# Reading a nanobody's interface with ribosomal protein uL22

The target is uL22, a protein of the large subunit of the bacterial ribosome.

Target sequence: MEAKAQARYSKIPPRKARAVLELIRGRGVEESLRTLQGTHTRGARTITKLLNSAVANALAGEGTVKVQSGELFVKAAWANEGPALKRFMPRAMGRATRIRKRTSHITIVVGLPEGAKGAKSAKREK

The binder is a 119-residue nanobody with three variable loops, CDR1 to CDR3, on a supporting framework.

Starting sequence: QVKLEESGGGLVQAGRSLRLSCAASEHLSNYNYLGWFRQAPGKERESVAVILALDDVPSYADSVKGRFTISRDNAKKTLYLQMNSLKPEDTAVYYCAAIAYYRGIRYSWGQGTQVTVSS

A model of the two together, with the target as the first chain:
């Protein structure tokens, strides 16, 4: 089982987004949310919303209460480079500096651990 | 421990609409997610709609997308499910749930309200 959410055209540079995603990749959702709450960056707030959306999709899409007994984790998380937004800032000495505002397409996939799929008789005992 | 009480169920003709309400004993923002689930006779309980408690972003089961709308009123501590274009296959007991992280994902359930959709 897996579910995903995407945030397209996020105003976060891909390198900064990837740094935040590394904090949560492969971890349980509850642990990941705690980590993001303590991370005070623009990217962390966006990625928190995205993680919550991925979990909501998992809860809605699975349709059963079996998710309540399993632990969701961040199965995959990545950021692709989106289009850059170009700006100009006037400078002293008659120069203008081009400022590039890079964007990202961020994806988070949540799912149950592989072991839950292959868990031995623990699931079948009851 | 939150108490959830569903209301608004009943018998309705196919194609018509119904609005379910779920009154909570405490603030809805105490939870990570809120949702509506349903269980038809002889079937397992399935999700219908889930909404993030923080920013009201909804997610729906494919079978109800475009027909059902989940919403909430924090001041009234009430979760809603607007069900439009009802079909006989929507017949089920509908449960309200509050969902939180506490050593995993934990559900608090209401007692359910029956929705019956006749042809």
């Amino acid at each position: 089982m897996e579910a995903k959410a995407q945030a397209r055209y996020s105003k976060i540079p891909p390198r900064k987004a990837r740094a935040v995603l590394e904090l949560i990749r492969g971890r349980g959702v509850e642990e990941s949310l705690r980590t993001l709450q303590g991370t005070h960056t623009r990217g962390a707030r966006t990625i928190t919303k995205l993680l919550n959306s991925a979990v909501a999709n998992a809860l809605a899409g699975e349709g059963t209460v079996k998710v309540q007994s399993g632990e969701l984790f961040v199965k995959a998380a990545w950021a692709n480079e989106g289009p850059a937004l170009k700006r100009f800032m006037p400078r002293a000495m008659g120069r203008a500096t081009r400022i590039r505002k890079r964007t990202s397409h961020i994806t988070i996939v949540v799912g149950l651990p592989e072991g839950a799929k292959g868990a031995k008789s623990a699931k079948r005992e009851k | 421990q939150v108490k959830l009480e569903e209301s608004g169920g009943g018998l309705v003709q196919a194609g018509r609409s119904l609005r379910l309400s779920c009154a909570a004993s405490e603030h809805l923002s105490n939870y990570n997610y809120l949702g509506w689930f349903r269980q038809a006779p002889g079937k397992e309980r399935e999700s219908v709609a889930v909404i993030l408690a923080l920013d009201d972003v909804p997610s729906y089961a494919d079978s109800v997308k475009g027909r059902f709308t989940i919403s909430r009123d924090n001041a009234k501590k009430t979760l809603y499910l607007q069900m439009n274009s009802l079909k006989p296959e929507d017949t089920a007991v509908y449960y309200c749930a509050a969902i939180a992280y506490y050593r995993g994902i934990r559900y608090s359930w209401g007692q359910g309200t029956q929705v019956t959709v006749s042809s």

Numbering is sequential along each chain and follows no antibody scheme. The site centres on a target helix bearing N52, V55, A56, N57, L59 and A60, flanked by V29 and E30 on another helix and by a loop containing Q68 and L72. All structures and outcomes here come from computer prediction, with nothing measured in a lab.

Each design is made from and compared with the baseline, the best design so far.

## CDR1 on the central helix

Q: Binder Y33 hydrogen-bonds to target N52 and lies against N52, V55, A56 and L59. Hypothetically, would Y33N make binding worse or better?

A: Far worse, by prediction. The nanobody can no longer be placed reliably on the target. Asparagine can form hydrogen bonds, but is probably too small and polar to cover this largely hydrophobic patch.

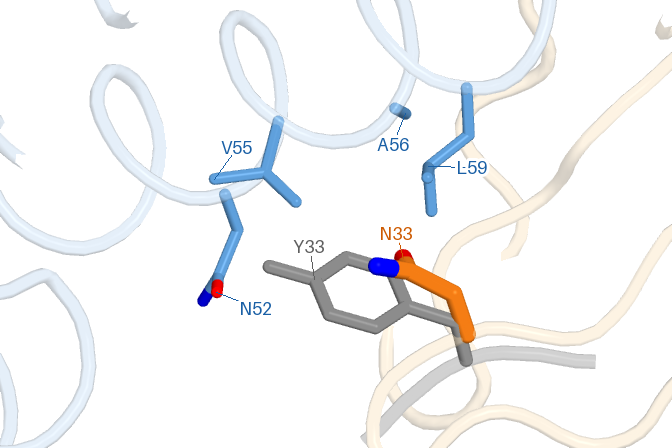
Y33N beside target N52, V55, A56 and L59, with the old side chain gray, the new one orange and target residues blue. The close-ups each come from a single predicted structure, whose polar contacts are dashed; only those that persist from model to model count as bonds in the text.

Q: Does Y33I, which offers the same patch a branched hydrocarbon, strengthen binding?

A: No, predicted binding gets weaker, and the binder's placement is again uncertain. Hydrophobicity alone apparently cannot replace tyrosine. The starting design remains the baseline.

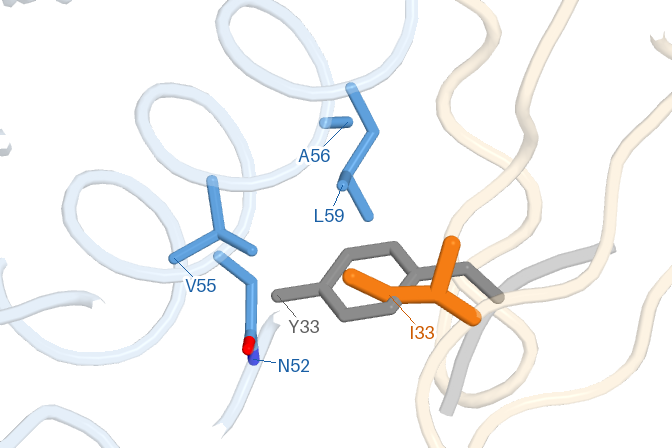
Y33I beside target N52, V55, A56 and L59.

## CDR3 on the flanking helix

Q: Binder Y101 rests on target V29, E30 and L33. Could you tell me whether Y101L tends to improve or spoil binding?

A: It is predicted to improve it greatly, and Y101L enters the baseline. Leucine keeps only the E30 contact, and binder Y33 stops packing against N52. However, the framework now engages the target loop: binder F37 meets V65, and binder E44 lies against K66 and forms a salt bridge with it. The smaller side chain may let the whole nanobody settle more favorably.

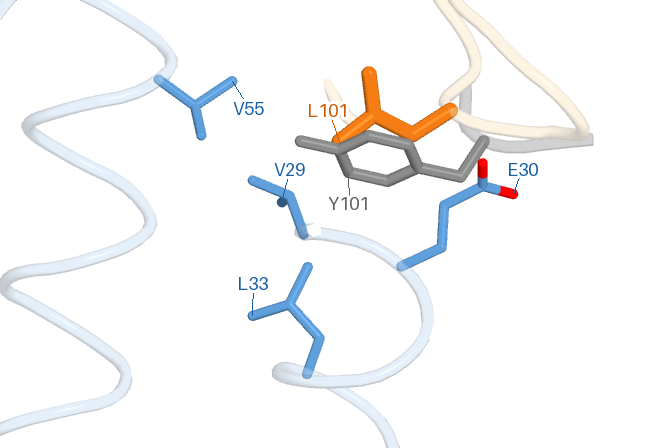
Y101L with target V29, E30, L33 and V55.

## Around target N52 and L59

Q: Binder Y33 now hydrogen-bonds to the backbone of target N52 and covers V55, A56 and L59. Would Y33L make binding worse or better?

A: Much worse in the prediction, which yields no dependable arrangement of the two proteins. Leucine lacks both the flat ring and the hydroxyl, and either loss could matter.

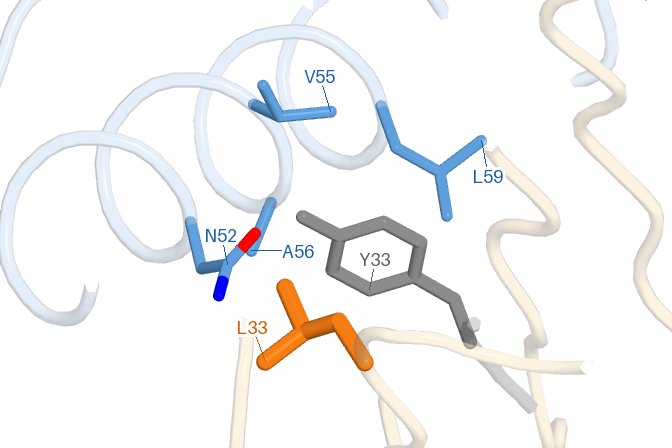
Y33L beside target N52, V55, A56 and L59.

Q: Binder I99, in CDR3, touches target L59. Does I99P strengthen binding?

A: No, predicted binding stays about the same, so the baseline keeps I99. Proline still touches L59. Binder L52 gains contact with target S53 and A56, while binder Y33 and S59 lose A56 and Y33 loses its hydrogen bond. These changes may roughly cancel.

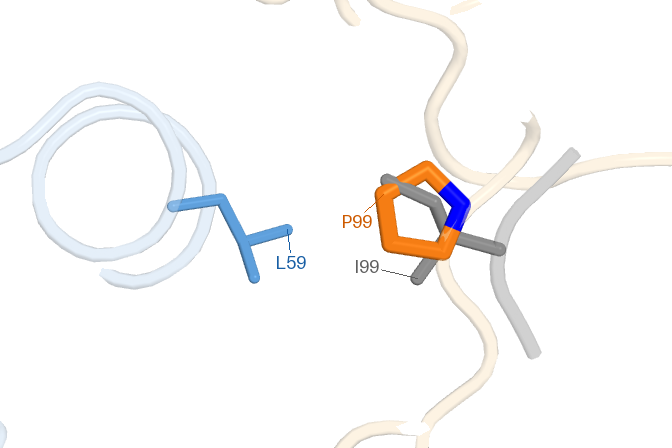
I99P next to target L59.

Q: At that same contact with target L59, does the I99V substitution tend to improve or spoil binding?

A: It is predicted to spoil it badly. Valine hardly reaches L59, and the framework contacts of F37 and E44 disappear, although binder Y33 gains packing on N52 and binder I105 on V67. Since proline is also small yet tolerated, keeping contact with L59 seems to matter more than size itself.

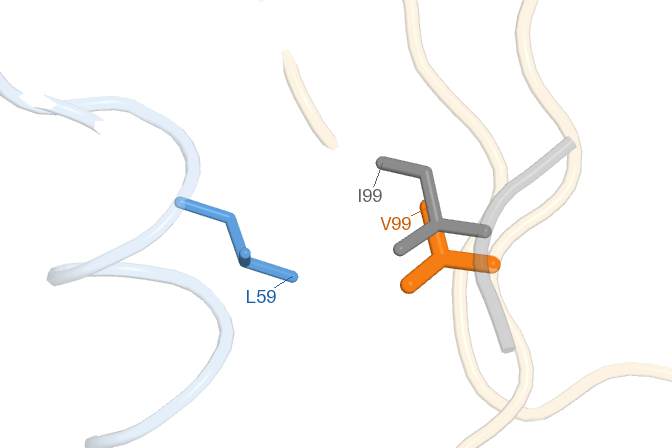
I99V next to target L59.

Q: Binder L52, in CDR2, leans on target N52. Hypothetically, would L52A make binding worse or better?

A: Neither, as modelled, and L52 stays. Alanine only grazes N52. Binder Y33 loses its hydrogen bond, and binder E44 and Y107 lose their packing on K66 and Q68, respectively. The leucine appears dispensable, though the contacts do not explain why these losses cost so little.

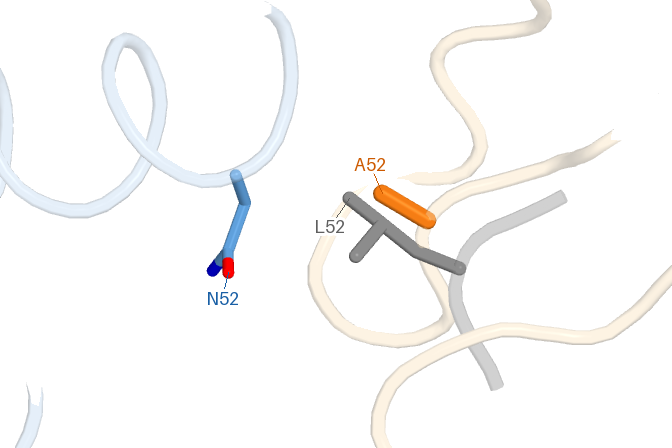
L52A next to target N52.

## CDR3 along the rim of the site

Q: Binder L101 sits against target E30. Does L101F strengthen binding?

A: No, computed binding gets much weaker. Phenylalanine reaches V29 as well as E30, but the nanobody shifts. Binder I105 picks up target V67, while F37 and E44 release target V65 and K66. As with tyrosine, a ring here seems to work against the framework's fit.

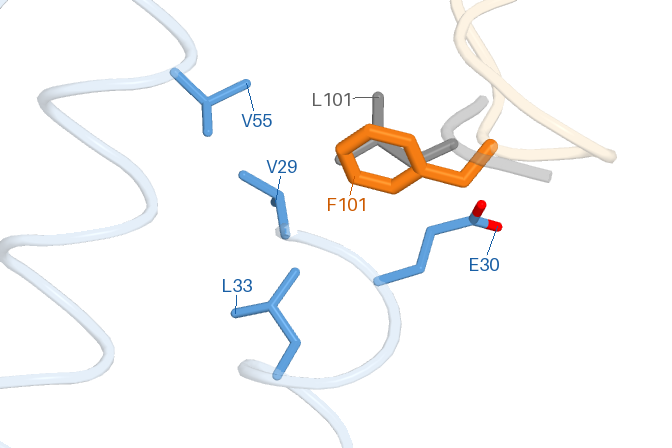
L101F with target V29, E30, L33 and V55.

Q: Binder Y107 lies against target V65 and Q68. Can you say whether Y107H tends to improve or spoil binding?

A: It tends to spoil predicted binding. Histidine contacts V65 and K66, and its backbone hydrogen-bonds to that of K66. Yet the binder moves, and F37 and E44 lose their hold on those same target residues. The new bond probably fails to repay that loss.

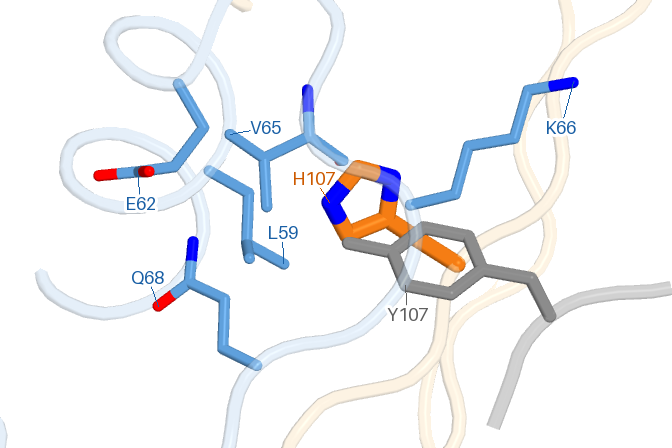
Y107H with target L59, E62, V65, K66 and Q68.

Q: Binder L101 touches a charged residue, target E30. Would the polar substitution L101N make binding worse or better?

A: Far worse, according to the prediction. Asparagine makes scant contact with V29 and E30, binder Y33 loses its hydrogen bond, and binder E44 parts from target K66. Taken with the aromatic variants, this suggests a preference for a medium-sized nonpolar side chain. Even glutamate has carbon atoms for leucine to rest on.

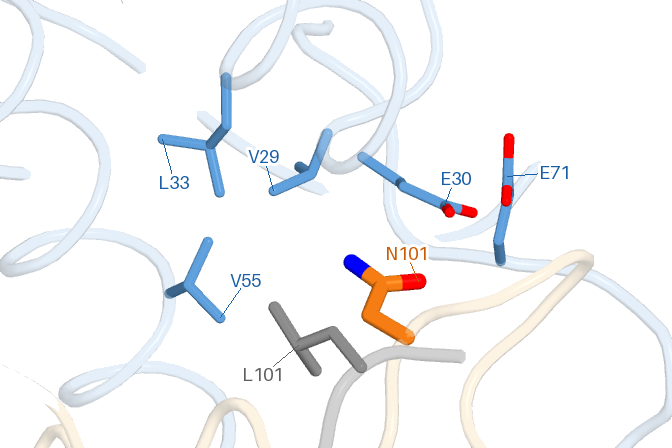
L101N with target V29, E30, L33, V55 and E71.

Q: Binder G104 hydrogen-bonds through its backbone to target E30. Does G104L strengthen binding?

A: No, modelled binding gets far weaker. The bond is gone, the nanobody changes position, and leucine merely brushes target S69 and G70. Binder E44 also loses packing on K66, and binder I105 on L59. Glycine's tiny size or backbone freedom may be what lets CDR3 approach E30.

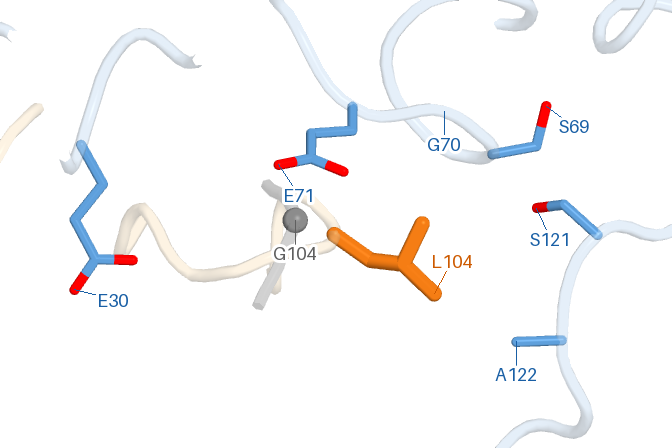
G104L with target E30, S69, G70, E71, S121 and A122.

Q: Binder I105 spans target L59 and L72. Would you expect I105V to improve or spoil binding?

A: It is predicted to spoil it. Valine keeps L72 and meets Q68 but loses L59, and binder E44 no longer packs against K66. Isoleucine's extra carbon likely provides the reach to join both target leucines.

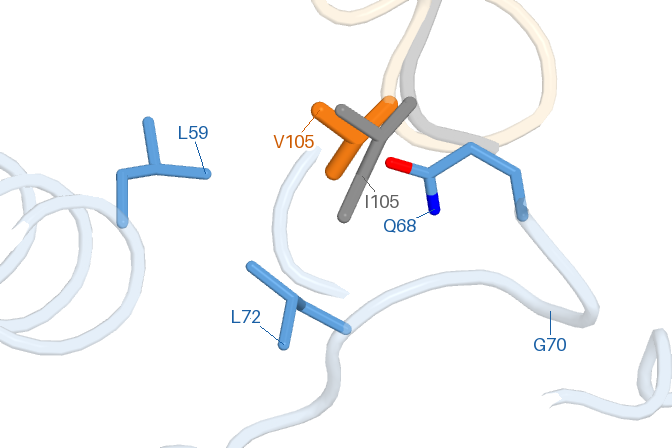
I105V with target L59, Q68, G70 and L72.

## The tyrosines of CDR1 and CDR3

Q: Binder Y33 covers target V55, A56 and L59 while bonding to the N52 backbone. Hypothetically, would Y33Q make binding worse or better?

A: Far worse, as computed, with no trustworthy placement of the binder. Glutamine reaches farther than asparagine but still offers no broad nonpolar face. Polar and aliphatic replacements alike fall short, suggesting that tyrosine's combination of ring and hydroxyl suits this patch.

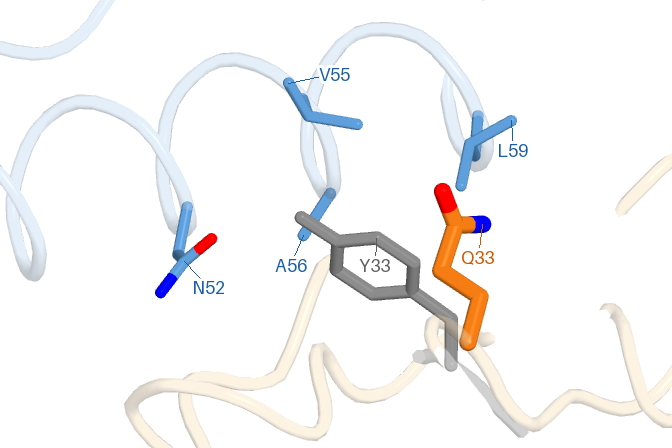
Y33Q laid onto the earlier design's pose, beside target N52, V55, A56 and L59.

Q: Binder Y107 contacts target V65 and Q68. Does Y107F, which removes only the hydroxyl, strengthen binding?

A: No, predicted binding gets much weaker. The ring keeps Q68, but both it and binder F37 trade V65 for target T64. Binder E44 loses packing on K66, and binder S47 loses its hydrogen bond to the L59 backbone. The hydroxyl may help position the ring, although no hydrogen bond from it to the target is seen that would explain this.

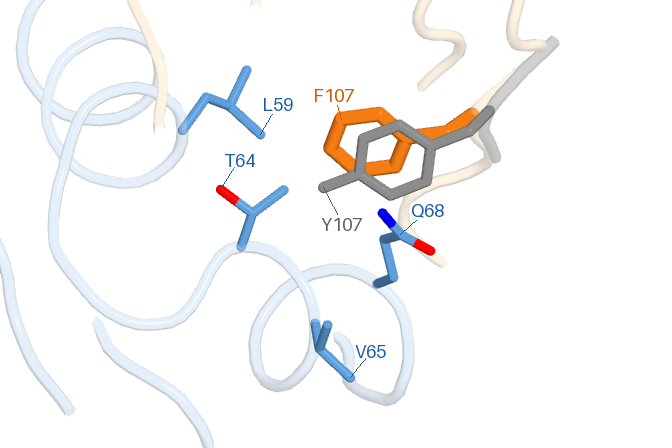
Y107F with target L59, T64, V65 and Q68.

## CDR2 on the central helix

Q: Binder P58 has no consistent contact with the target. Could you tell me whether P58T tends to improve or spoil binding?

A: It tends to improve predicted binding, and the baseline becomes Y101L + P58T. Threonine makes no lasting contact either, but its neighbor, binder V57, now meets target K49 and S53. Replacing the rigid proline may free the backbone to bring V57 against the helix.

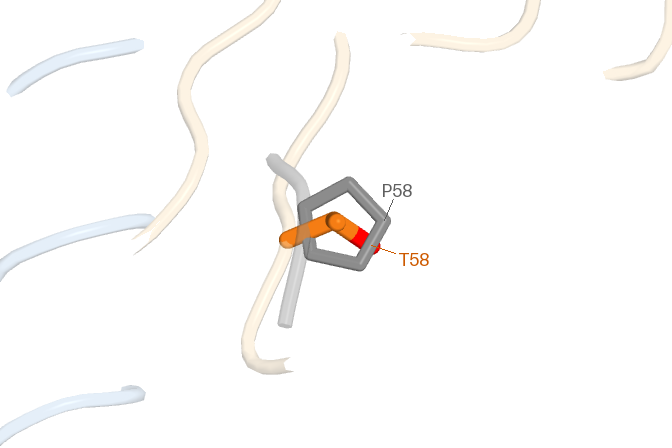
P58T, with no target residue near enough to be drawn.

Q: Binder S59 nestles against target A56 and N57 and hydrogen-bonds to N57. Would S59W make binding worse or better?

A: Much worse, by prediction. Tryptophan covers target N52, S53 and A56 and bonds to the S53 backbone, but gives up N57. Binder Y33 and V50 lose A56, Y33's hydrogen bond moves off the N52 backbone to its side chain, and binder R45 gains V65. The large ring probably crowds its neighbors.

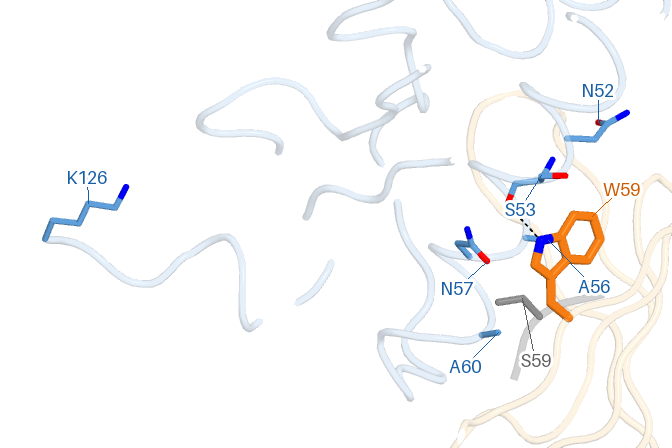
S59W with target N52, S53, A56, N57, A60 and K126.

Q: Does S59M, which puts a flexible side chain at that contact with target A56 and N57, strengthen binding?

A: No, binding is expected to get far weaker. Methionine touches S53, A56, N57 and A60 but loses the N57 hydrogen bond, and binder V57 leaves K49. Binder Y33 and S47 gain hydrogen bonds to N52 and the A60 backbone, and binder Y107 gains packing on V65. Despite those additions, a small hydrogen-bonding residue seems to fit best.

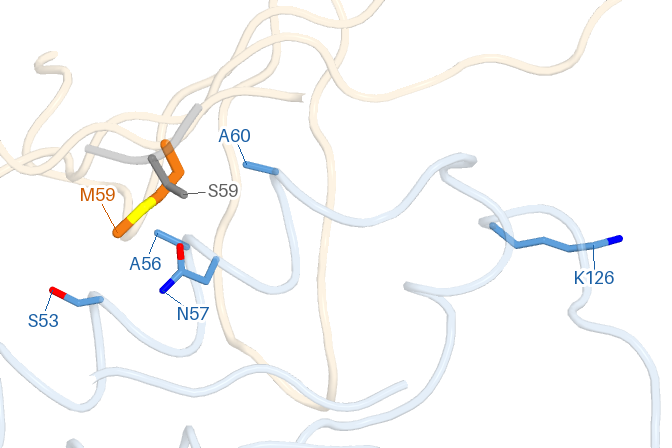
S59M with target S53, A56, N57, A60 and K126.

## The whole interface

The best design overall is Y101L + P58T. It is predicted to bind far better than the start, and its interface is modelled with confidence.

Final sequence: QVKLEESGGGLVQAGRSLRLSCAASEHLSNYNYLGWFRQAPGKERESVAVILALDDVTSYADSVKGRFTISRDNAKKTLYLQMNSLKPEDTAVYYCAAIALYRGIRYSWGQGTQVTVSS

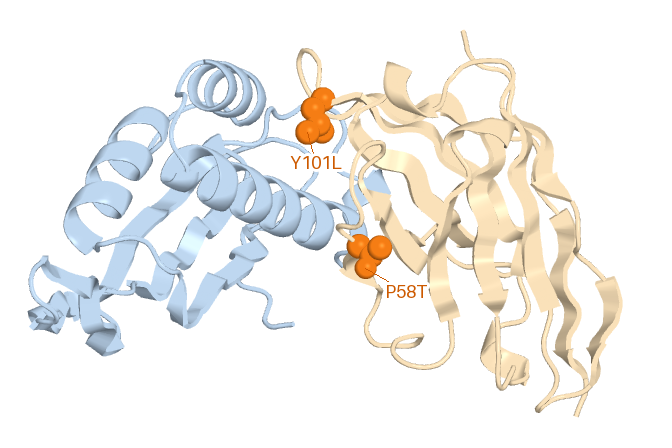
The final complex, with the target pale blue, the binder pale orange and the side chains changed by Y101L + P58T as orange spheres.

On the target's central helix, the predictions favor a binder with tyrosine at 33 over V55, A56 and L59, and a small serine at 59 bonding to N57. They also favor nonpolar side chains that reach target L59: isoleucine at 105, and isoleucine or proline at 99. Binder position 52 tolerates alanine, and threonine outranks proline at 58, probably by helping its neighbor.

At the rim, they favor leucine at binder position 101, glycine at 104 and tyrosine at 107. The better designs also keep framework F37 against target V65 and E44 paired with target K66.

The predictions argue against replacing binder Y33 or Y107, adding bulk at 59 or 104, shortening 99 or 105 to valine, and placing a ring or asparagine at 101. A side chain that touches more of this target can still lower predicted affinity, so judge each substitution by what happens across the whole interface.